Student: The target is the photosynthesis system II assembly factor Ycf48/Hcf136-like domain-containing protein from an Ignavibacteria bacterium.

Target sequence: MTERYVFALTVSGTTIFAGTWGGGILRSGDNGGKWTSVNTGLTSQYVPSLTVSGKTIFAGTDGGVFRSTDNGGNWTAVNIGLARQYVPSLTVNGTTLYAGTFYGGVFRSTDNGGNWTAVNTGLTSQIVHALTGSGTTIFAGTDGGVFRSIDSGGNWTEVNIGLTRQIVLALTVSGTTIFAGTDSGIFRSTDNGGIGRQLVRV

Starting nanobody, numbered sequentially: DVQLQESGGGLVQAGGSLRLSCAASGSILNYVLMGWWRQAPGKEREFVARINRNGETYLADSVKGRFTISIDSAENTLALQMNRLKPEDTAVYYCFALRLRDYWGQGTQVTVSS

Predicted complex (target, then binder):
Amino acid sequence: MTERYVFALTVSGTTIFAGTWGGGILRSGDNGGKWTSVNTGLTSQYVPSLTVSGKTIFAGTDGGVFRSTDNGGNWTAVNIGLARQYVPSLTVNGTTLYAGTFYGGVFRSTDNGGNWTAVNTGLTSQIVHALTGSGTTIFAGTDGGVFRSIDSGGNWTEVNIGLTRQIVLALTVSGTTIFAGTDSGIFRSTDNGGIGRQLVRV
Amino acid sequence: DVQLQESGGGLVQAGGSLRLSCAASGSILNYVLMGWWRQAPGKEREFVARINRNGETYLADSVKGRFTISIDSAENTLALQMNRLKPEDTAVYYCFALRLRDYWGQGTQVTVSS
């Protein structure tokens, strides 16, 4: 049975990519009208995360990170320094890539995935389900709450006042407002990671 | 929901062996990954080993050569064979399984005496 769950969406130019759970990556060139599988070189078929840097597409998978420089035509594993970890989250901030991993915290690449370096100073929870960023600020959603780095991953501080020990599965930022999707609902902070407020329970 | 039940923990002398089992509430072949994490007192949870549905394994450096992870599809169980145990292996061992999300067992205590 091919899995029908979609975990990730991203846009590169006019092309939409979907990361699936067991079917690899789907691509649409017609604004979601038709979808085709684009799995050449993709040896891991569970794709919880996708991100784009310039014209390069990155896929976080159950076997590390894959990269395409030809609009999904071919995928190449880019795991130097990362191993073949499960990568539930990927984000780009500026030209820097960040991978959130299930086994080793946050990894950073400044060379388009060529090499990865662990960046975990102050990050006391190593299971990273979500990453988002703006400027030099990166937020990590973890099994131990939300962490913030204001120095591109150099140091992390806990910023989950109001989120105590909740598992953070999703993050997004709108201006100075941060939304965290957790195992106990949705929380919002309007002061860049200050006191969070629960908005929705699930 | 997925239920995971660990067994096989206990007290063992250094140099000894234990075999942990994890029974899953659905077909074990439906999981992307299964594996083991451990938590020693006062420490963060630590990855131990995982196996994917193709039988590919990955073990933490601290246990390579001593631990073996396997799936018994006939018994629908995940196993962790732990040999040449050291006191630093003392921890609660948690089974995990990944399907649409990660699921965790309640843990089984392993104590290694010197």
């Amino acid at each position: 049975m091919t899995e029908r769950y979609v975990f990730a969406l991203t846009v590169s130019g006019t092309t939409i990519f979907a990361g699936t759970w067991g079917g690899g990556i789907l691509r649409s060139g017609d604004n979601g009208g038709k979808w085709t599988s684009v799995n050449t070189g993709l040896t891991s078929q569970y794709v919880p995360s996708l991100t784009v840097s310039g014209k390069t597409i990155f896929a976080g998978t159950d076997g590390g990170v894959f990269r395409s420089t030809d609009n999904g035509g071919n995928w190449t594993a880019v795991n130097i320094g990362l191993a073949r970890q499960y990568v539930p989250s990927l984000t780009v901030n500026g030209t820097t890539l960040y991978a959130g991993t299930f086994y080793g915290g946050v990894f950073r690449s400044t060379d388009n995935g060529g090499n990865w370096t662990a960046v975990n100073t102050g990050l006391t929870s190593q299971i990273v389900h979500a990453l988002t960023g703006s400027g030099t600020t990166i937020f990590a959603g973890t099994d131990g709450g939300v962490f913030r780095s204001i120095d591109s991953g150099g140091n992390w501080t806990e910023v989950n006042i109001g989120l105590t020990r909740q598992i953070v599965l999703a993050l997004t930022v709108s201006g100075t407002t941060i939304f965290a999707g957790t195992d106990s609902g949705i929380f919002r902070s309007t002061d860049n990671g200050g006191i969070g407020r629960q908005l929705v329970r699930v | 929901d997925v239920q995971l039940q660990e067994s096989g923990g206990g007290l063992v002398q250094a140099g000894g062996s234990l075999r942990l089992s994890c029974a899953a509430s659905g077909s074990i072949l439906n999981y992307v990954l299964m594996g083991w994490w451990r938590q020693a007192p006062g420490k963060e949870r630590e990855f131990v080993a995982r196996i994917n549905r193709n039988g590919e394994t990955y073990l933490a450096d601290s246990v390579k050569g001593r631990f073996t992870i396997s799936i018994d599809s006939a018994e629908n169980t995940l196993a962790l064979q732990m040999n040449r145990l050291k006191p630093e292996d003392t921890a609660v061992y948690y089974c995990f399984a990944l399907r649409l999300r990660d699921y965790w067992g309640q843990g089984t205590q392993v104590t290694v005496s010197s």

Tutor: Every structure here is computed, and every effect on binding is judged from those models rather than measured.

Student: The first mutant changes the nanobody's arginine 50 to isoleucine, in CDR2. The arginine only grazes the target's Arg84 and Tyr103. What happens?

Tutor: It ranks higher and becomes the baseline, the design to beat. Ile50 packs against Tyr103, although the nanobody's Trp37 loses that ring. Trading a loosely placed positive charge near Arg84 for a hydrophobic contact probably helps.

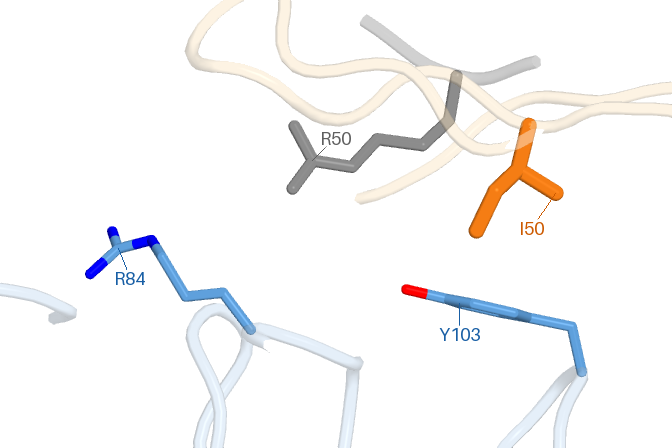
Arginine 50 to isoleucine beside Arg84 and Tyr103, with the old side chain gray, the new one orange and target residues blue. Each close-up shows one of several predicted models, with close polar atoms joined by dashes; only those that persist from model to model count as bonds in the text.

Student: Next come tyrosine 58 to histidine in CDR2, with phenylalanine 96 to tyrosine and leucine 100 to alanine in CDR3. On the target, Tyr58 touches Tyr103, Phe96 touches Phe102, and Leu100 lies against Tyr5, Phe7 and Trp21.

Tutor: Together they are predicted to be very harmful, and no reliable binding arrangement emerges. Alanine may be too short for that aromatic cluster, but any of the three could be responsible.

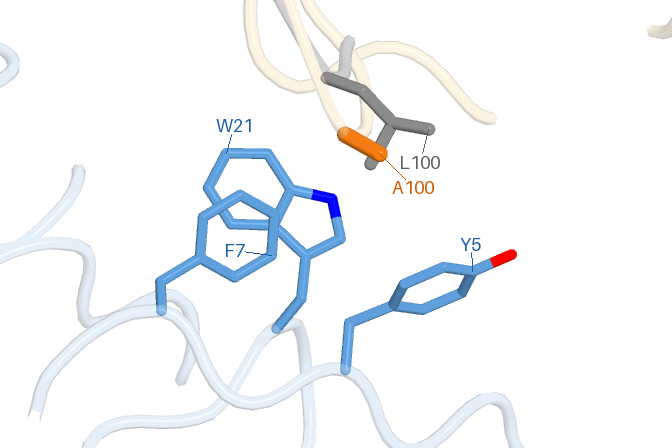
Leucine 100 to alanine, with the target's Tyr5, Phe7 and Trp21.

Student: What about arginine 99 to aspartate, leucine 100 to methionine and aspartate 102 to serine, all in CDR3? Arg99 makes a backbone hydrogen bond to the target's Trp21, Leu100 meets the aromatic cluster, and Asp102 rests on the target's Phe102, close to its Asp143.

Tutor: This set is predicted to be helpful, and all three carry forward. Asp99 hydrogen-bonds to Trp21, Met100 keeps the cluster's contacts, and Ser102 lightly brushes Phe102 and His129. Relieving repulsion from Asp143 is a plausible contribution, though it isn't tested alone.

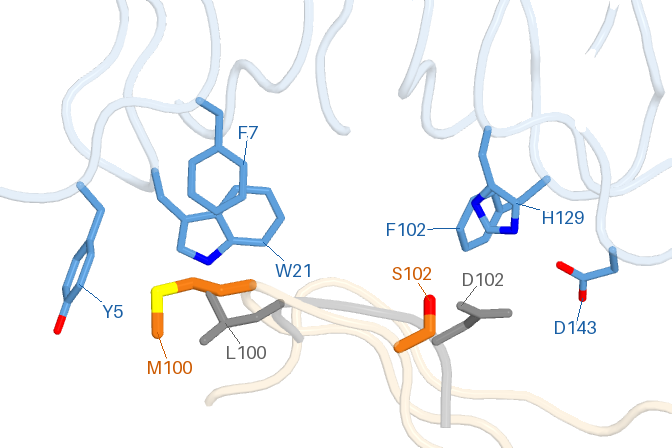
Leucine 100 to methionine and aspartate 102 to serine, with the target's Tyr5, Phe7, Trp21, Phe102, His129 and Asp143.

Student: And tyrosine 58 to leucine by itself, where the tyrosine leans on the target's Tyr103?

Tutor: That ranks lower. Leucine still reaches Tyr103, but the nanobody's Leu33 loses the target's Tyr86. With these neighbours, the smaller side chain may seat the binder less well.

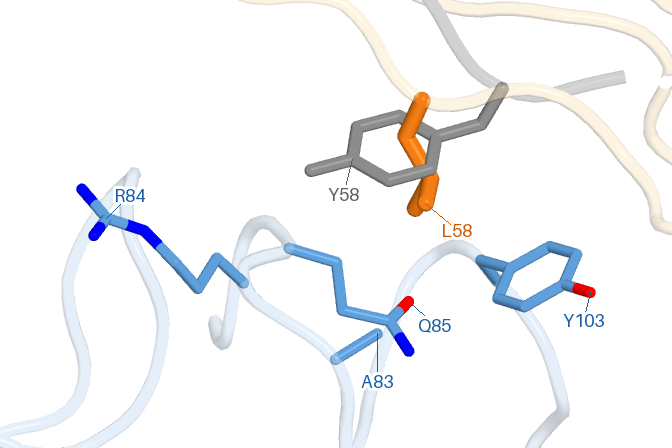
Tyrosine 58 to leucine, with the target's Ala83, Arg84, Gln85 and Tyr103.

Student: In CDR2, Arg53 both packs against the target's Tyr46 and hydrogen-bonds to it. How does arginine 53 to phenylalanine fare?

Tutor: It is predicted to be harmful. The ring keeps the packing but cannot make the hydrogen bond, and the nanobody's Asp99 also loses its bond to Trp21. Hydrophobic contact alone seems insufficient here.

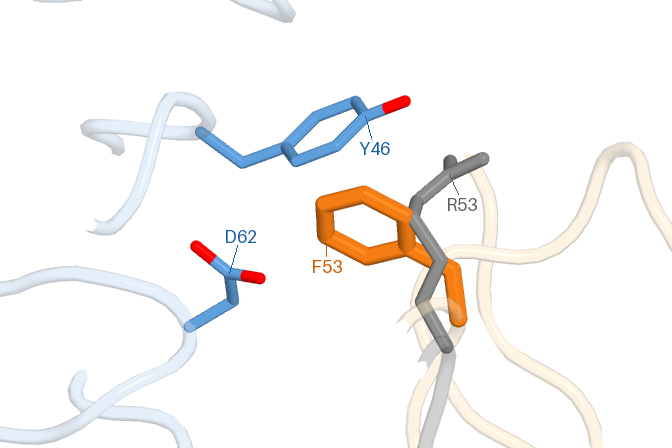
Arginine 53 to phenylalanine, with the target's Tyr46 and Asp62.

Student: Glu56, also in CDR2, forms a salt bridge with the target's Arg84. What about glutamate 56 to aspartate?

Tutor: The ranking hardly moves, so the baseline stays. The shorter acid still bridges to Arg84, whose long, flexible side chain can probably accommodate either.

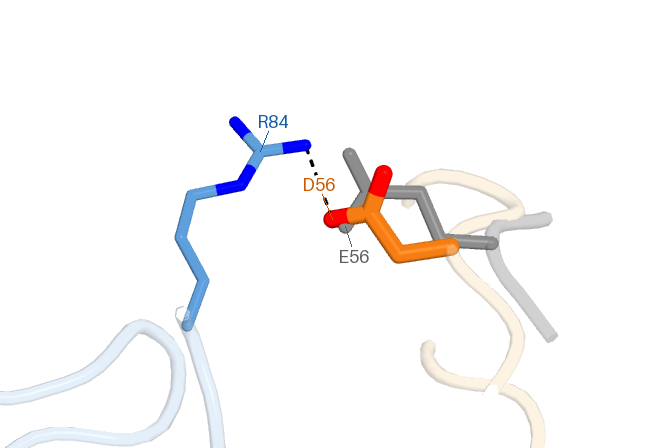
Glutamate 56 to aspartate, with the target's Arg84.

Student: Take serine 102 to arginine. The serine has only glancing contact with the target's Phe102 and His129.

Tutor: It is predicted to be harmless, with no clear gain, and isn't kept. Arg102 packs and hydrogen-bonds with His129 and forms a salt bridge with Asp143. The nanobody's Arg53 also gains a bridge to Asp62, while its Trp104 loses Ile127. That loss, or the cost of stripping water from charged groups, may offset the gains.

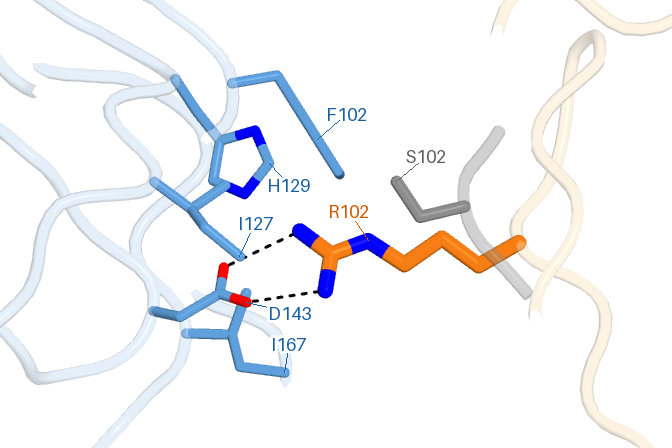
Serine 102 to arginine, with the target's Phe102, Ile127, His129, Asp143 and Ile167.

Student: Now leucine 33 to aspartate in CDR1, leucine 98 to valine and aspartate 99 to leucine. Both leucines touch the target's Tyr86, Leu98 also touches Phe102, and Asp99 hydrogen-bonds to Trp21.

Tutor: The mutant ranks far lower, and the model cannot place it with confidence. A charge beside aromatic rings, a shortened hydrophobic side chain and the removal of a hydrogen-bonding group are all possible causes.

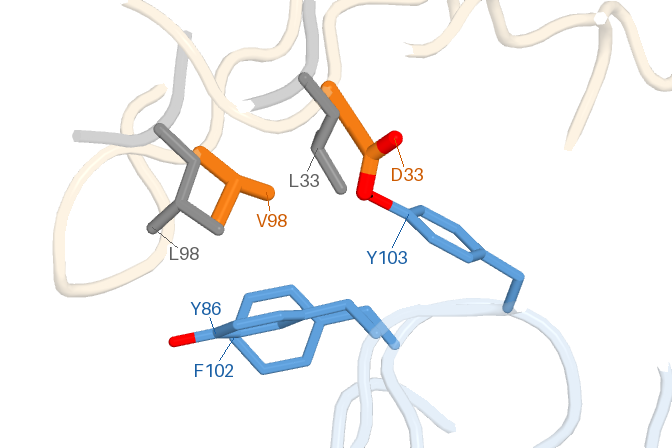
Leucine 98 to valine and leucine 33 to aspartate, with the target's Tyr86, Phe102 and Tyr103.

Student: Suppose we combine leucine 33 to glycine, isoleucine 50 to valine, arginine 53 to leucine and tyrosine 58 to glutamine. On the target, Leu33 contacts Tyr86, Arg53 bonds to Tyr46, and the other two touch Tyr103.

Tutor: The combination is predicted to be harmful. Val50 and Gln58 keep Tyr103, and Val50 adds Phe102, but Gly33 only skims Phe102 and Leu53 finds no stable partner. The nanobody shifts, breaking the bond from its Asp99 to Trp21 and pulling its Met100 off Tyr5. Shrinking several side chains at once may let it slide.

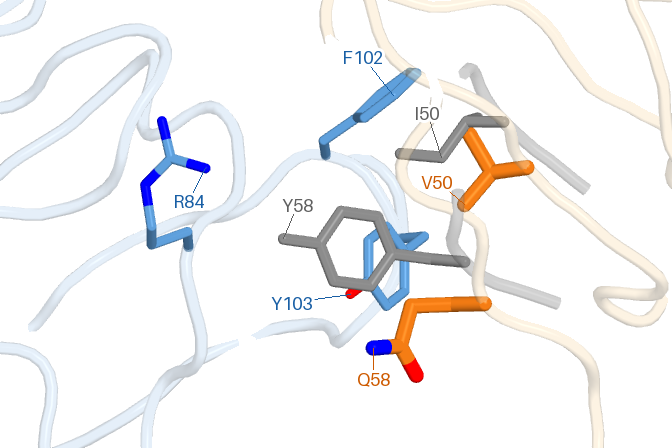
Isoleucine 50 to valine and tyrosine 58 to glutamine, with the target's Arg84, Phe102 and Tyr103.

Student: Val32 in CDR1 sits against the target's Trp21, Tyr46 and Asp62. What does valine 32 to tyrosine do?

Tutor: It ranks much lower. Tyrosine keeps those partners and adds Tyr86, but the binder moves. Its Asp99 and Met100 lose Trp21, and its Glu56 loses the bridge to Arg84, though Trp104 gains a hydrogen bond to Asp143. The ring is probably too bulky for the space valine fills.

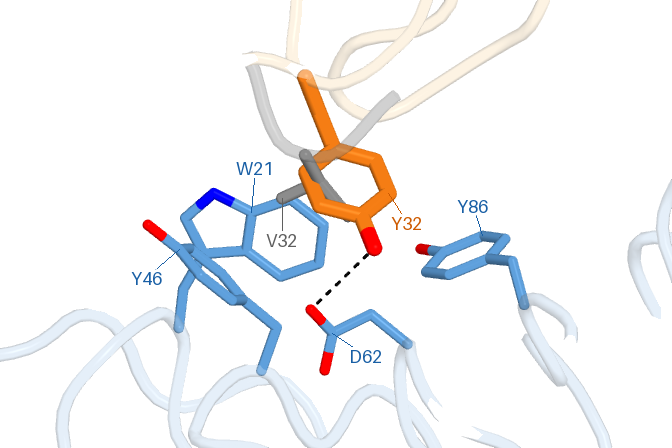
Valine 32 to tyrosine, with the target's Trp21, Tyr46, Asp62 and Tyr86.

Student: Another mutant has leucine 33 to alanine, isoleucine 50 to arginine, glutamate 56 to aspartate and tyrosine 58 to leucine. Leu33 touches the target's Tyr86, Glu56 bridges to Arg84, and Ile50 and Tyr58 rest on Tyr103.

Tutor: This one ranks far higher and becomes the baseline. Arg50 now packs on Tyr103 and hydrogen-bonds to the backbone of Arg84, despite their like charges. Asp56 both packs and bridges with Arg84, while Ala33 and Leu58 make only light contacts. The nanobody's Asn52 gains a hydrogen bond to the backbone of Asp62, and its Phe96 reaches Tyr103.

Earlier, arginine at 50 trailed isoleucine, Leu58 alone ranked lower and Asp56 alone made no difference. Perhaps the smaller neighbours give arginine room to settle, but no single replacement can take the credit.

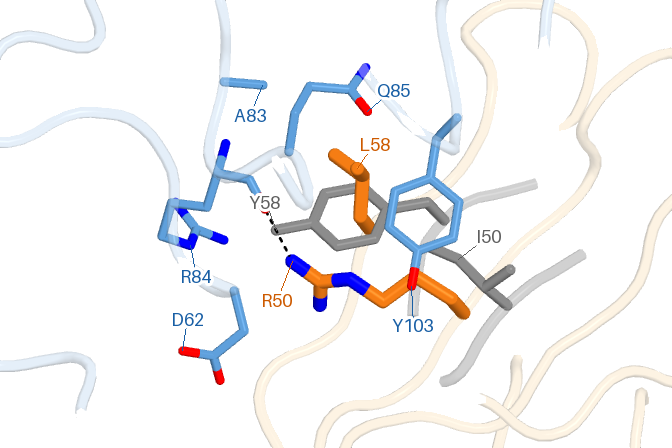
Isoleucine 50 to arginine and tyrosine 58 to leucine, with the target's Asp62, Ala83, Arg84, Gln85 and Tyr103.

Student: What about leucine 29 to serine in CDR1 and asparagine 54 to aspartate in CDR2? Neither old residue touches the target consistently.

Tutor: The pair is predicted to be helpful, and both join the baseline. Ser29 stays out of contact, but Asp54 forms a salt bridge with the target's Arg84, and the nanobody's Arg50 no longer sits close to that positive charge. This suggests better charge matching, although Ser29 could contribute indirectly.

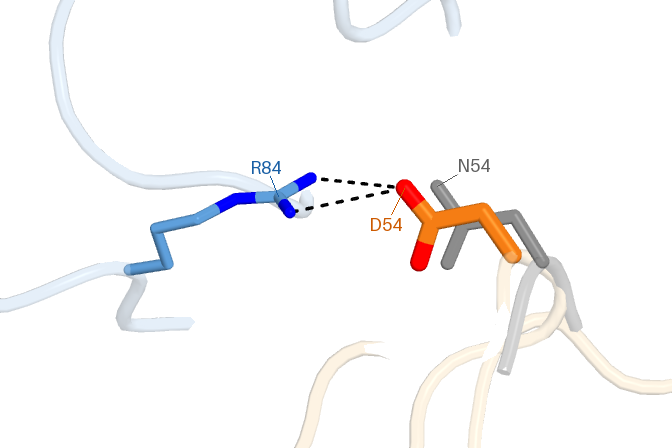
Asparagine 54 to aspartate, with the target's Arg84.

Student: Consider arginine 50 to tyrosine, phenylalanine 96 to tryptophan, aspartate 99 to alanine and serine 102 to methionine. Arg50 holds the target's Arg84 backbone and Tyr103, Phe96 touches Phe102 and Tyr103, Asp99 bonds to Trp21, and Ser102 touches Phe102.

Tutor: The predicted harm is large. Tyr50 finds backbone hydrogen bonds at Asp62 and Tyr86, and Met102 adds Ile127. But Tyr50 and Trp96 both miss Tyr103, Ala99 only grazes Trp21, and the nanobody's Trp104 loses Phe102. The new contacts apparently cannot make up for the old.

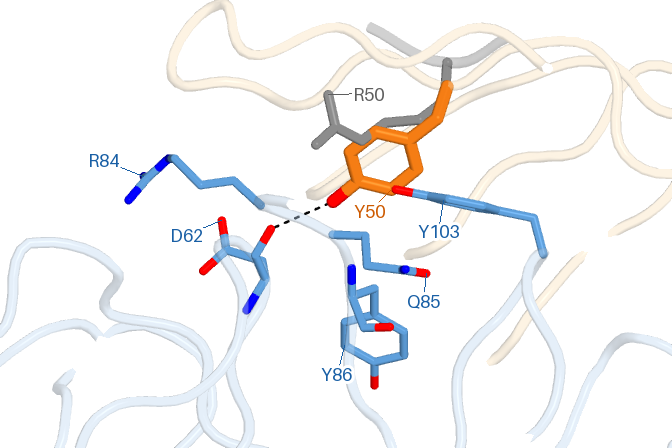
Arginine 50 to tyrosine, with the target's Asp62, Arg84, Gln85, Tyr86 and Tyr103.

Student: In this baseline, Leu58 packs against the target's Tyr103. How about leucine 58 to lysine?

Tutor: Much lower in the ranking. Lysine makes no lasting contact, and the nanobody's Trp104 comes off Phe102, despite new polar contacts from CDR3 to the target's Asp143 and Asp183. A positive charge near Arg84 is probably a poor substitute for packing on Tyr103.

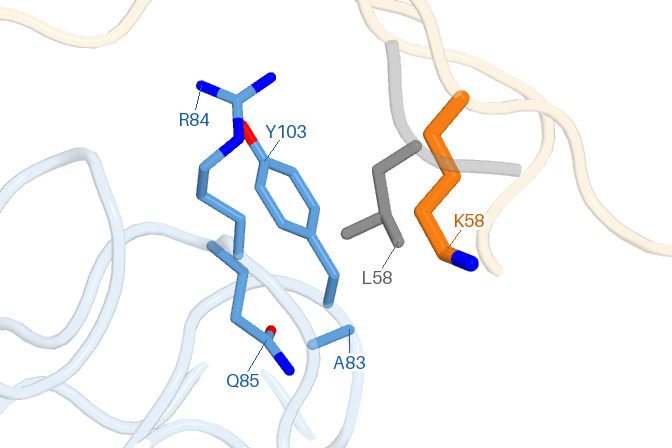
Leucine 58 to lysine, with the target's Ala83, Arg84, Gln85 and Tyr103.

Student: Then arginine 50 to leucine, aspartate 56 to tyrosine and serine 102 to histidine? Arg50 engages the target's Arg84 backbone and Tyr103, Asp56 bridges to Arg84, and Ser102 meets Phe102.

Tutor: These are predicted to be strongly harmful. Leu50 falls out of contact, Tyr56 touches Arg84 without a salt bridge, and His102 keeps Phe102. The nanobody's Phe96, Asp99 and Trp104 each lose a contact too. Weakening the hold around Arg84 may unsettle the wider interface.

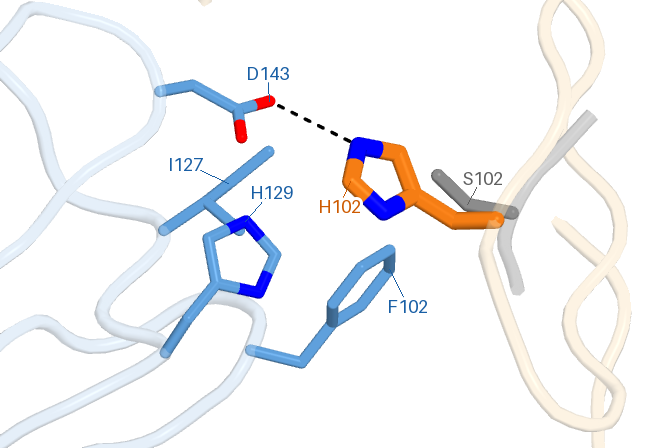
Serine 102 to histidine, with the target's Phe102, Ile127, His129 and Asp143.

Student: And aspartate 56 to asparagine alone? The aspartate both packs and forms a salt bridge with the target's Arg84.

Tutor: It ranks about level, so Asp56 stays. Asparagine keeps the packing without the bridge. That charge seems dispensable, perhaps because the nanobody's Asp54 also pairs with Arg84.

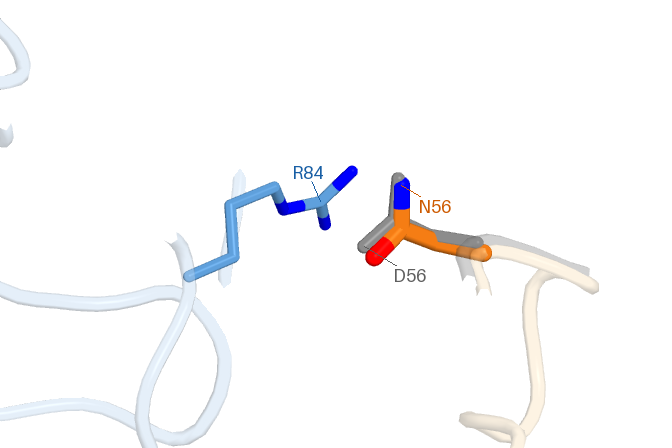
Aspartate 56 to asparagine, with the target's Arg84.

Student: What of alanine 33 to methionine, arginine 50 to aspartate, phenylalanine 96 to serine and aspartate 99 to glutamate? Ala33 skims the target's Tyr103, Arg50 holds Tyr103 and the Arg84 backbone, Phe96 touches Phe102 and Tyr103, and Asp99 bonds to Trp21.

Tutor: They rank far below the baseline. Met33 packs on Tyr86 and Tyr103, and Glu99 keeps a backbone bond to Trp21. Asp50 bonds to Tyr103 and bridges to Arg84, but the nanobody's Asp54 loses its own bridge, so the acids may be competing. Ser96 also gives up most of the aromatic packing, another possible cause.

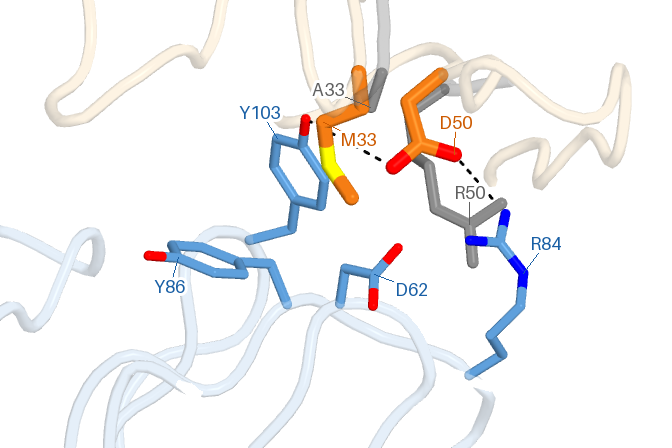
Arginine 50 to aspartate and alanine 33 to methionine, with the target's Asp62, Arg84, Tyr86 and Tyr103.

Student: Now tyrosine 31 to phenylalanine, alanine 33 to glycine, aspartate 54 to serine and serine 102 to alanine. Tyr31 has no regular partner, Ala33 skims the target's Tyr103, Asp54 bridges to Arg84, and Ser102 touches Phe102.

Tutor: This mutant is predicted to be very harmful. Phe31, Gly33 and Ala102 behave much like their predecessors, but Ser54 loses Arg84, and the nanobody's Asp56 stops packing against it. That loosening may matter, as may glycine's flexibility, though the contacts don't fully explain so large a drop.

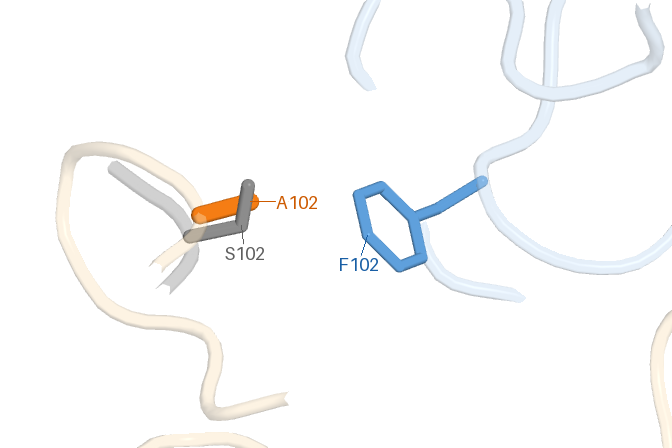
Serine 102 to alanine, with the target's Phe102.

Student: Which design is best overall?

Tutor: The baseline that gained Ser29 and Asp54. It also carries Ala33, Asp56, Leu58, Asp99, Met100 and Ser102, with the original Arg50 restored. It ranks far above the start, and its predicted interface is confident.

Final sequence: DVQLQESGGGLVQAGGSLRLSCAASGSISNYVAMGWWRQAPGKEREFVARINRDGDTLLADSVKGRFTISIDSAENTLALQMNRLKPEDTAVYYCFALDMRSYWGQGTQVTVSS

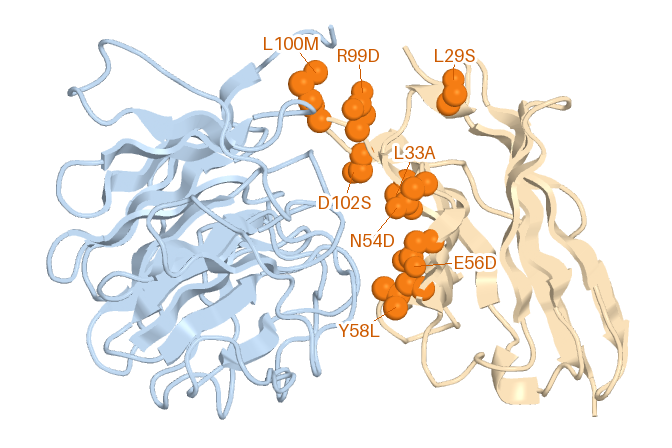
The whole final complex, with the target pale blue, the binder pale orange and side chains that differ from the start as orange spheres.

Student: So what does this target want from a binder?

Tutor: The predictions favor hydrophobic cover for its aromatic residues. In the nanobody, that means compact Val32 against Trp21 and Tyr46, Met100 or a similar side chain against Tyr5, Phe7 and Trp21, and Phe96 and Leu98 across Tyr86, Phe102 and Tyr103. Framework Trp37, Phe47 and Trp104 extend this surface, though they are never varied.

Around the target's Arg84, they favor an acid at 54, aspartate or asparagine at 56, and Arg50 bonding to the backbone, accompanied by Ala33 and Leu58. Hydrogen bonds from the nanobody's Asn52 to Asp62, Arg53 to Tyr46 and Asp99 to Trp21 complete the fit. Serine suffices at 102, near the target's Asp143.

They argue against a bulky ring at 32, lysine at 58 and a purely hydrophobic side chain at 53. Above all, avoid adding local contacts at the expense of the hold on Trp21, Arg84, Phe102 and Tyr103.